# Designing a minibinder for an HPt domain protein

The target is the HPt (histidine-containing phosphotransfer) domain-containing protein from Tindallia californiensis.

Target sequence: MVMIDIERFMNEAEIDQETARELYGLFLDDLVQQKDSLEKQIRMKDVSEICRTVHSIKGIAGTYYACQLEKKAAFVERVILSRELFPADQCDALLEEIIKTIHDTKMIMER

Starting binder sequence: MTTQERIVETLKSLPPEEQRLFIRALVGVAEAYEQGSEELQEAVYEEYLEASREYRSDEELERAFDLMNEIA

All structures and outcomes here are computed predictions, not laboratory measurements.

## 1. What does I23F do to the starting binder?

Predicted binding is weaker. Ile23, on the binder's second helix, rests against the target's Phe9, Thr63 and Tyr64. Phenylalanine is also hydrophobic, but its rigid ring may fit this patch poorly. The candidate has no reliable modelled position on the target, so that explanation is an inference. The starting design remains the current lead.

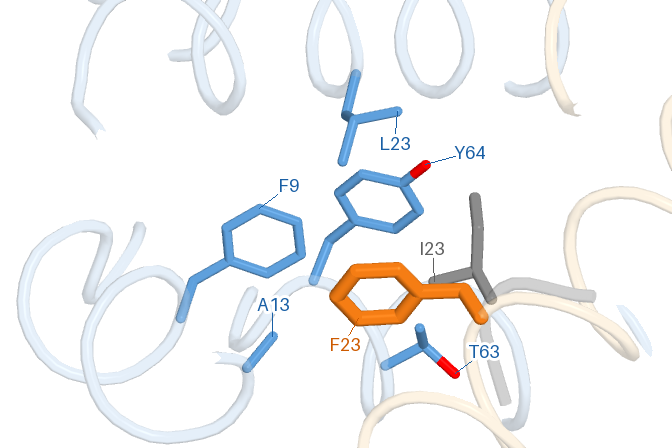
I23F near target Phe9, Thr63 and Tyr64, with the old side chain in gray, the new one in orange and target residues in blue. In every panel, a dashed line is a polar contact in that particular model; the text goes by what most predictions agree on, which may be fewer bonds.

## 2. How do L11A, A25L, V27I and Q35E fare together?

The modelled interaction gets weaker, and the mutations are dropped. In the current lead, binder Leu11 lies against target Leu23 and Leu26, while binder Val27 only grazes the target and Ala25 and Gln35 make no lasting contact. Shortening Leu11 could remove useful hydrophobic packing, but the candidate's placement is uncertain and no mutation is isolated.

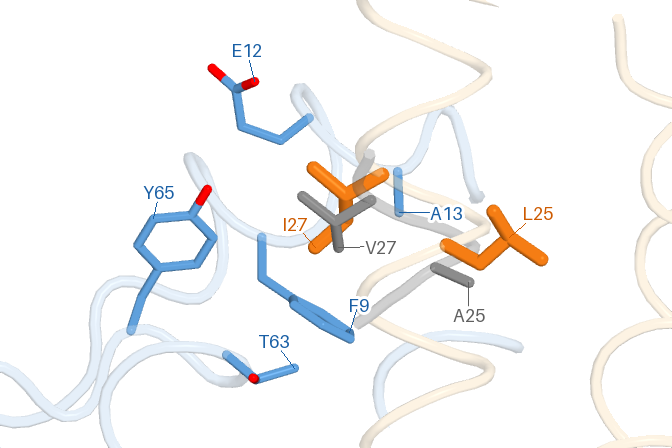
V27I and A25L, shown with target Phe9, Glu12, Ala13 and Thr63.

## 3. What follows from Q4N, V8F, L11A and I71L?

Predicted binding is much weaker, so the current lead stands. Binder Gln4 normally hydrogen-bonds to target Thr19 and the backbone of Asp16. The binder's Val8 meets target Glu22, its Leu11 meets target Leu23 and Leu26, and its Ile71 meets target Glu14. Disturbing these together may undermine the interface, particularly along the first helix, though there is no dependable structure to confirm it.

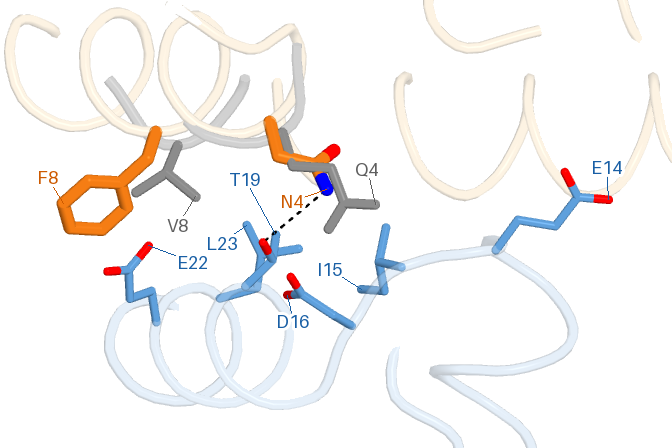
Q4N and V8F beside target Ile15, Asp16, Thr19 and Glu22.

## 4. What happens with E34R?

The modelled interaction gets much stronger. Binder Glu34, on the second helix, held a negative charge close to target Glu12. Arginine instead forms salt bridges with target Glu12 and Glu14, lies against Glu12 and hydrogen-bonds to the backbone of Asn11 and Glu12. The likely benefit is that repulsion becomes attraction at an acidic patch. This candidate becomes the current lead.

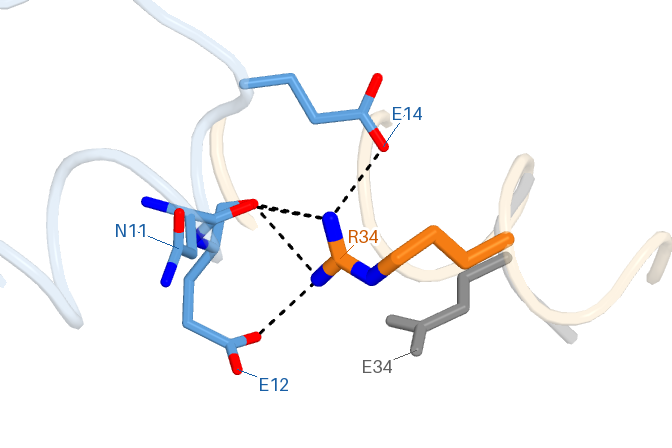
E34R with target Asn11, Glu12 and Glu14.

## 5. How does the binder respond to R20W, I23V, V27I and Y45K?

Predicted binding is stronger, and all four mutations carry forward. Binder Arg20 had a salt bridge to target Asp30 and a hydrogen bond to Ser56; tryptophan gives these up and lies against target Gly59 and Ile60. Binder Val23 keeps the isoleucine's contacts with target Phe9 and Tyr64 and, relative to the previous lead, adds Leu23 and Thr63.

Binder Ile27 reaches target Phe9 and Thr63 as well as Glu12 and Ala13, and binder Pro16 now meets target Asp30. Binder position 45, on the third helix, has no stable contact either way. Better nonpolar packing plausibly explains the gain, but the credit belongs to the group.

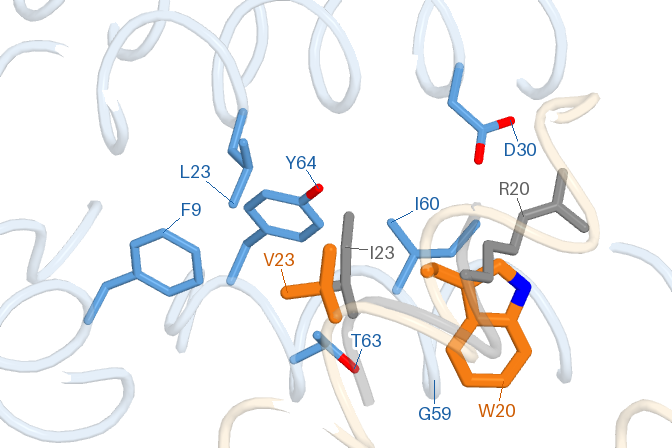
R20W and I23V among target Phe9, Leu23, Asp30, Gly59, Ile60 and Tyr64.

## 6. What comes of P16I, E18A, R24A and I71L?

The modelled interaction gets stronger, making this candidate the current lead. Where binder Pro16 touched target Asp30, isoleucine spans Asp29, Asp30 and Gln33, presumably against the carbon portions of these polar residues. Binder Lys12 also gains contact with target Leu26. Binder position 18 still has no steady contact, and positions 24 and 71 remain marginal. The broader packing may help, although these mutations are not separated here.

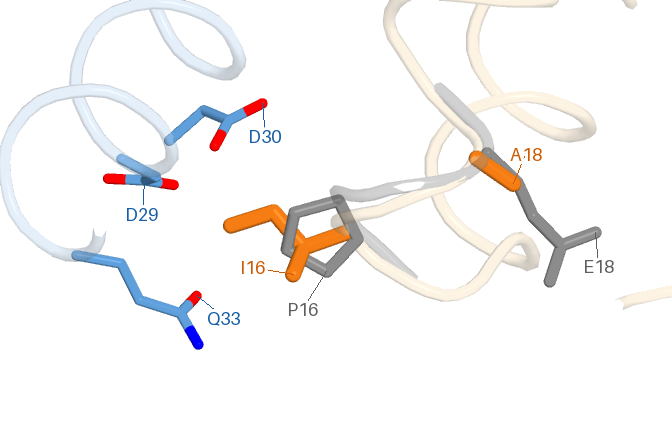
P16I and E18A, shown with target Asp29, Asp30 and Gln33.

## 7. What is the effect of K12R, I16P, Q19E and R34Y?

Predicted binding is much weaker, and the candidate is set aside. It cannot be placed reliably, so the clues come from the current lead. Tyrosine cannot reproduce binder Arg34's salt bridges to target Glu12 and Glu14, and Q19E adds negative charge facing an acidic surface. I16P may shrink the packing around target Asp30, while K12R keeps the charge but reshapes the partner of target Glu22. Any of these could contribute.

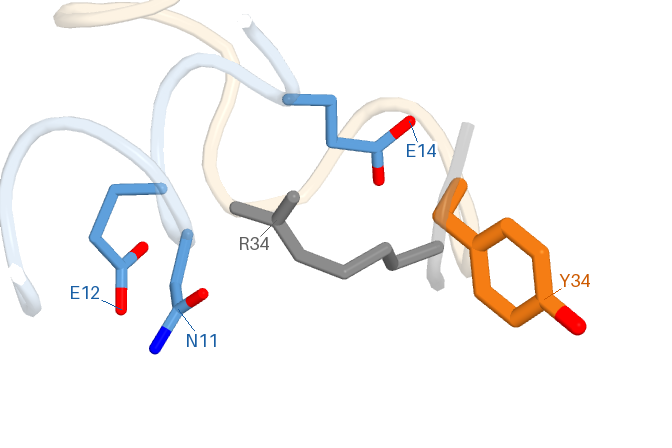
R34Y laid onto the earlier design's pose, beside target Asn11, Glu12 and Glu14.

## 8. What does I16V do on its own?

Predicted binding is about the same, so the current lead keeps Ile16. Valine, one carbon smaller, retains contact with target Asp30 and Gln33 but no longer reaches Asp29, while binder Ala24 settles against target Thr63. This suggests that either branched side chain serves and that touching Asp29 is not essential.

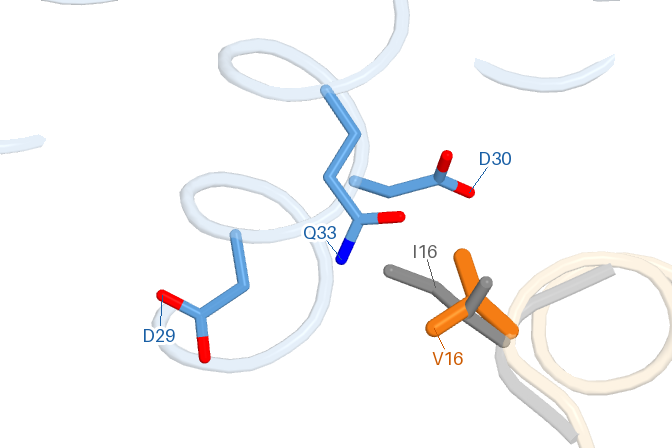
I16V next to target Asp29, Asp30 and Gln33.

## 9. How do Q4N, A24L, E31D and R34K work in combination?

The modelled interaction gets much weaker, and none is kept. Asparagine may be too short for binder Gln4's hydrogen bonds to target Asp16 and Thr19. Lysine keeps binder Arg34's charge but lacks its broad hydrogen-bonding head. E31D preserves a negative charge that sat near target Glu12, and A24L adds bulk near target Thr63. Without a trustworthy structure these remain possibilities, but chemically similar residues need not be interchangeable.

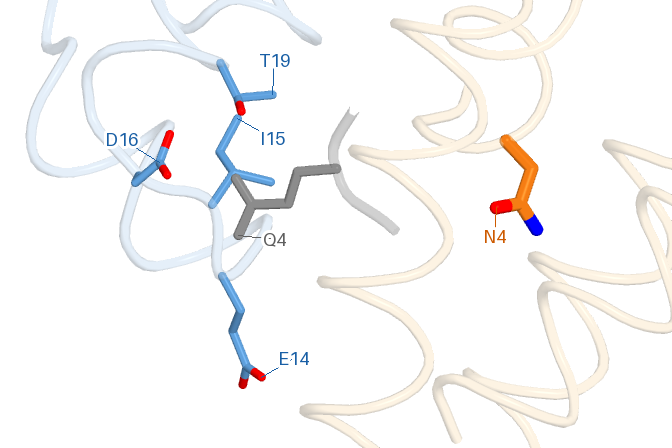
Q4N superimposed on the earlier design's pose, with target Ile15, Asp16 and Thr19.

## 10. What happens with V23L?

Predicted binding is much weaker, so the binder keeps Val23. Leucine touches the same target residues as valine: Phe9, Leu23, Thr63 and Tyr64. Elsewhere, however, binder Leu11 loses target Leu23, binder Ile16 loses target Asp29 and binder Ala30 loses target Glu14, although binder Ala24 gains target Thr63. Leucine is longer and branches farther from the backbone, so it may shift the surrounding interface. A tight space would also fit the I23F result.

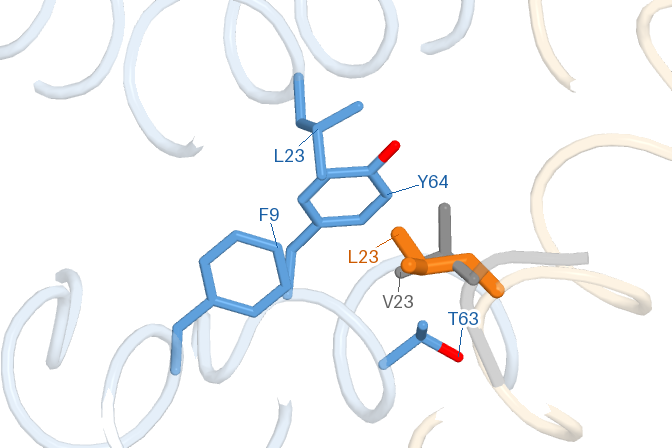
Binder mutation V23L amid target Phe9, Leu23, Thr63 and Tyr64.

## 11. How does Q4V fare?

The modelled interaction gets weaker, leaving the current lead in place. Binder Gln4, on the first helix, rests against target Ile15 and Thr19 and hydrogen-bonds to Thr19 and the Asp16 backbone. Valine keeps only the packing with Thr19, and binder Val23 also loses touch with target Leu23. The loss of glutamine's reach and polar tip is the likely cause.

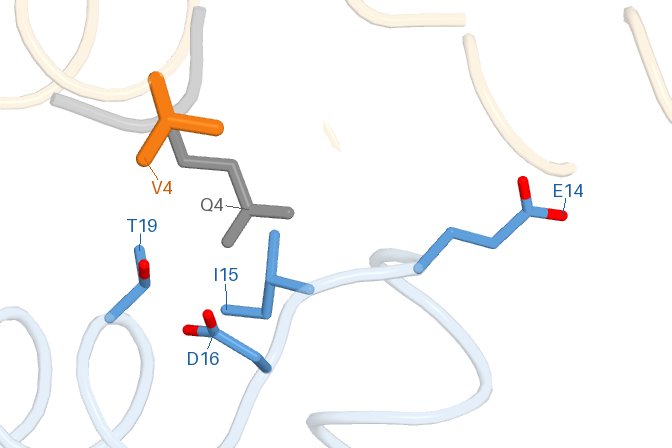
Q4V alongside target Ile15, Asp16 and Thr19.

## 12. How does Q4Y fare?

Predicted binding is weaker, and the binder retains Gln4. Tyrosine reaches target Ile15 and Asp16, but the hydrogen bonds and the contact with Thr19 disappear. Together with Q4V, this suggests that packing alone does not replace a well-placed amide, even when the new side chain carries a hydroxyl group.

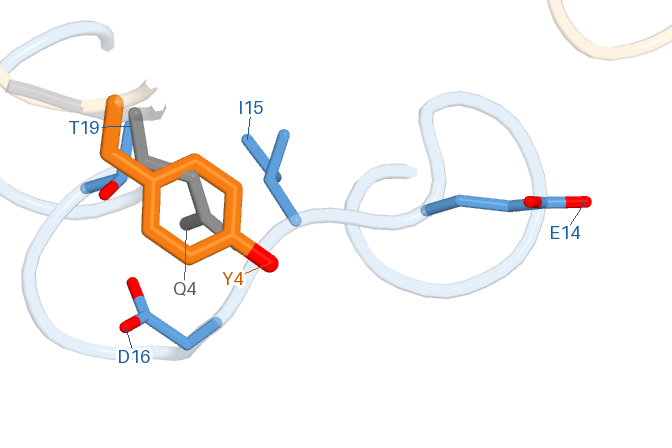
Q4Y with target Glu14, Ile15, Asp16 and Thr19.

## 13. What do Q19L, W20N, A24L and E31F do together?

They make the modelled interaction much weaker and are discarded. Asparagine lacks the broad ring that binder Trp20 lays over target Gly59 and Ile60. The other mutations put hydrophobic side chains at positions near target Leu26, Thr63 and Glu12. Losing the tryptophan surface is a plausible cause, but no convincing bound arrangement emerges to show which mutations matter.

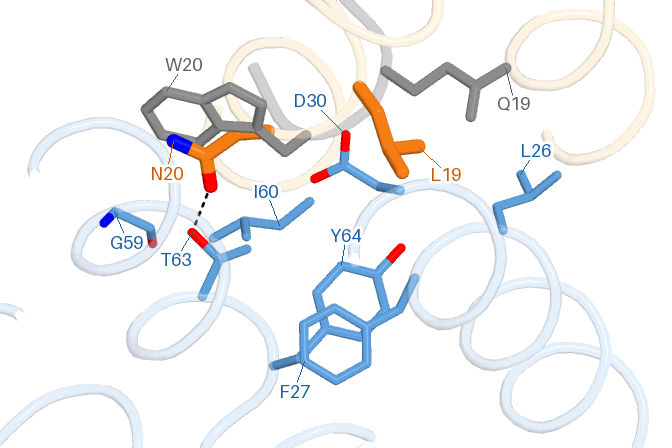
W20N and Q19L near target Leu26, Asp30, Gly59 and Ile60.

## 14. What results from V8I, A24Y, I27V and L71W?

Predicted binding is much weaker, so the current lead is unchanged. The larger residues do find partners: binder Ile8 meets target Glu22 and Leu23, binder Tyr24 meets target Thr63, and binder Trp71 meets target Ile15. Yet binder Val27 no longer reaches target Phe9, binder Leu11 loses target Leu23, and binder Gln4 loses both target Ile15 and its hydrogen bond to the Asp16 backbone. Added bulk may displace more useful contacts, though no single mutation can be blamed.

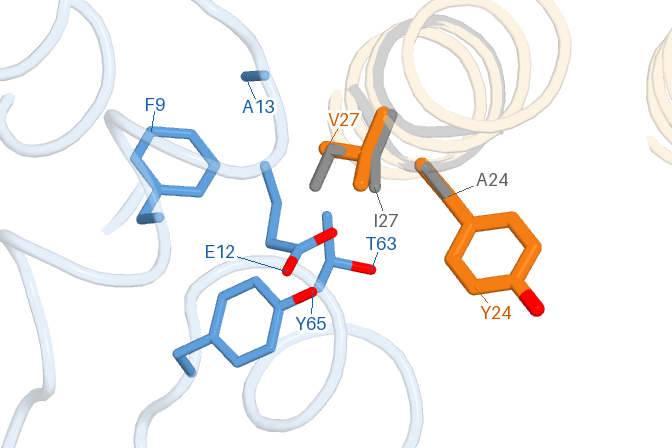
I27V and A24Y beside target Phe9, Glu12, Ala13 and Thr63.

## 15. How does the binder respond to L11E, Q19E, A24S and I27L?

The modelled interaction gets much weaker, and the candidate is not carried forward. L11E puts a charge where the binder met the target's nonpolar Leu23 and Leu26, and Q19E adds another near Leu26. Burying carboxylates against an acidic target is probably costly. I27L also changes the branching beside target Phe9, while A24S alters a marginal contact. The bound geometry is too uncertain to distinguish these effects.

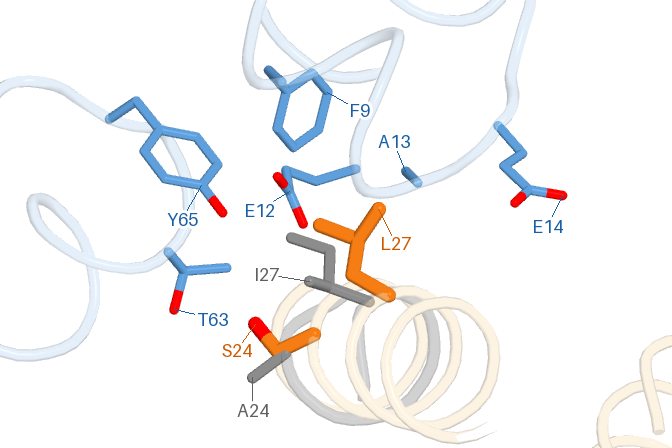
I27L and A24S overlaid on the earlier design's pose, with target Phe9, Glu12, Ala13 and Thr63.

## 16. What comes of V8T, V23I, E31V and R34L?

Predicted binding is much weaker, and the current lead holds. E31V removes a negative charge near target Glu12, but R34L removes the binder's salt-bridge partner for Glu12 and Glu14. V23I enlarges a size-sensitive position, although earlier leads accommodate isoleucine there, and V8T adds polarity beside target Glu22. Losing the arginine is a reasonable suspect, but it is not isolated and the candidate's placement is unreliable.

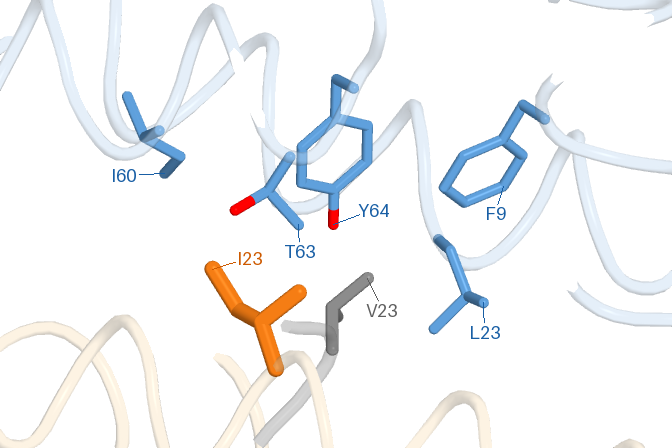
Binder mutation V23I among target Phe9, Leu23, Ile60, Thr63 and Tyr64.

## What does this target want from a binder?

The best design overall is candidate 6, with much stronger predicted binding than the start. It carries P16I, E18A, R20W, I23V, R24A, V27I, E34R, Y45K and I71L.

Final binder sequence: MTTQERIVETLKSLPIEAQWLFVAALIGVAEAYRQGSEELQEAVKEEYLEASREYRSDEELERAFDLMNELA

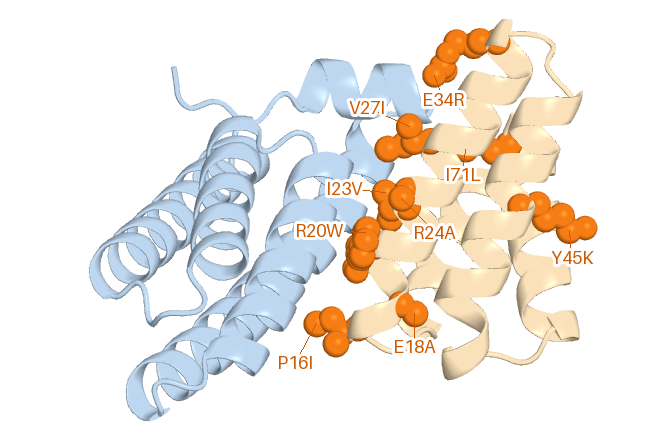
The whole final complex, with the target in pale blue, the binder in pale orange and side chains that differ from the start as orange spheres.

The predictions favor an interface carried by the binder's first two helices. Single mutations give the clearest support to arginine at binder position 34, facing target Glu12 and Glu14; glutamine at position 4, hydrogen-bonding to target Thr19 and the Asp16 backbone; and a compact valine at position 23, against target Phe9, Leu23, Thr63 and Tyr64. At binder position 16, isoleucine and valine do about equally well.

With less certainty, because the evidence comes from grouped mutations, the predictions favor hydrophobic binder residues around that center: Leu11 against target Leu23 and Leu26, Trp20 over target Gly59 and Ile60, and Ile27 beside target Phe9. Binder Lys12 supplies a salt bridge to target Glu22, though it is never tested alone.

The predictions argue against leucine or phenylalanine at binder position 23, glutamate at 34 and losing the hydrogen bonds at 4. More tentatively, they disfavor negative charge against the target's leucines and extra bulk that gains local contacts at the expense of established ones.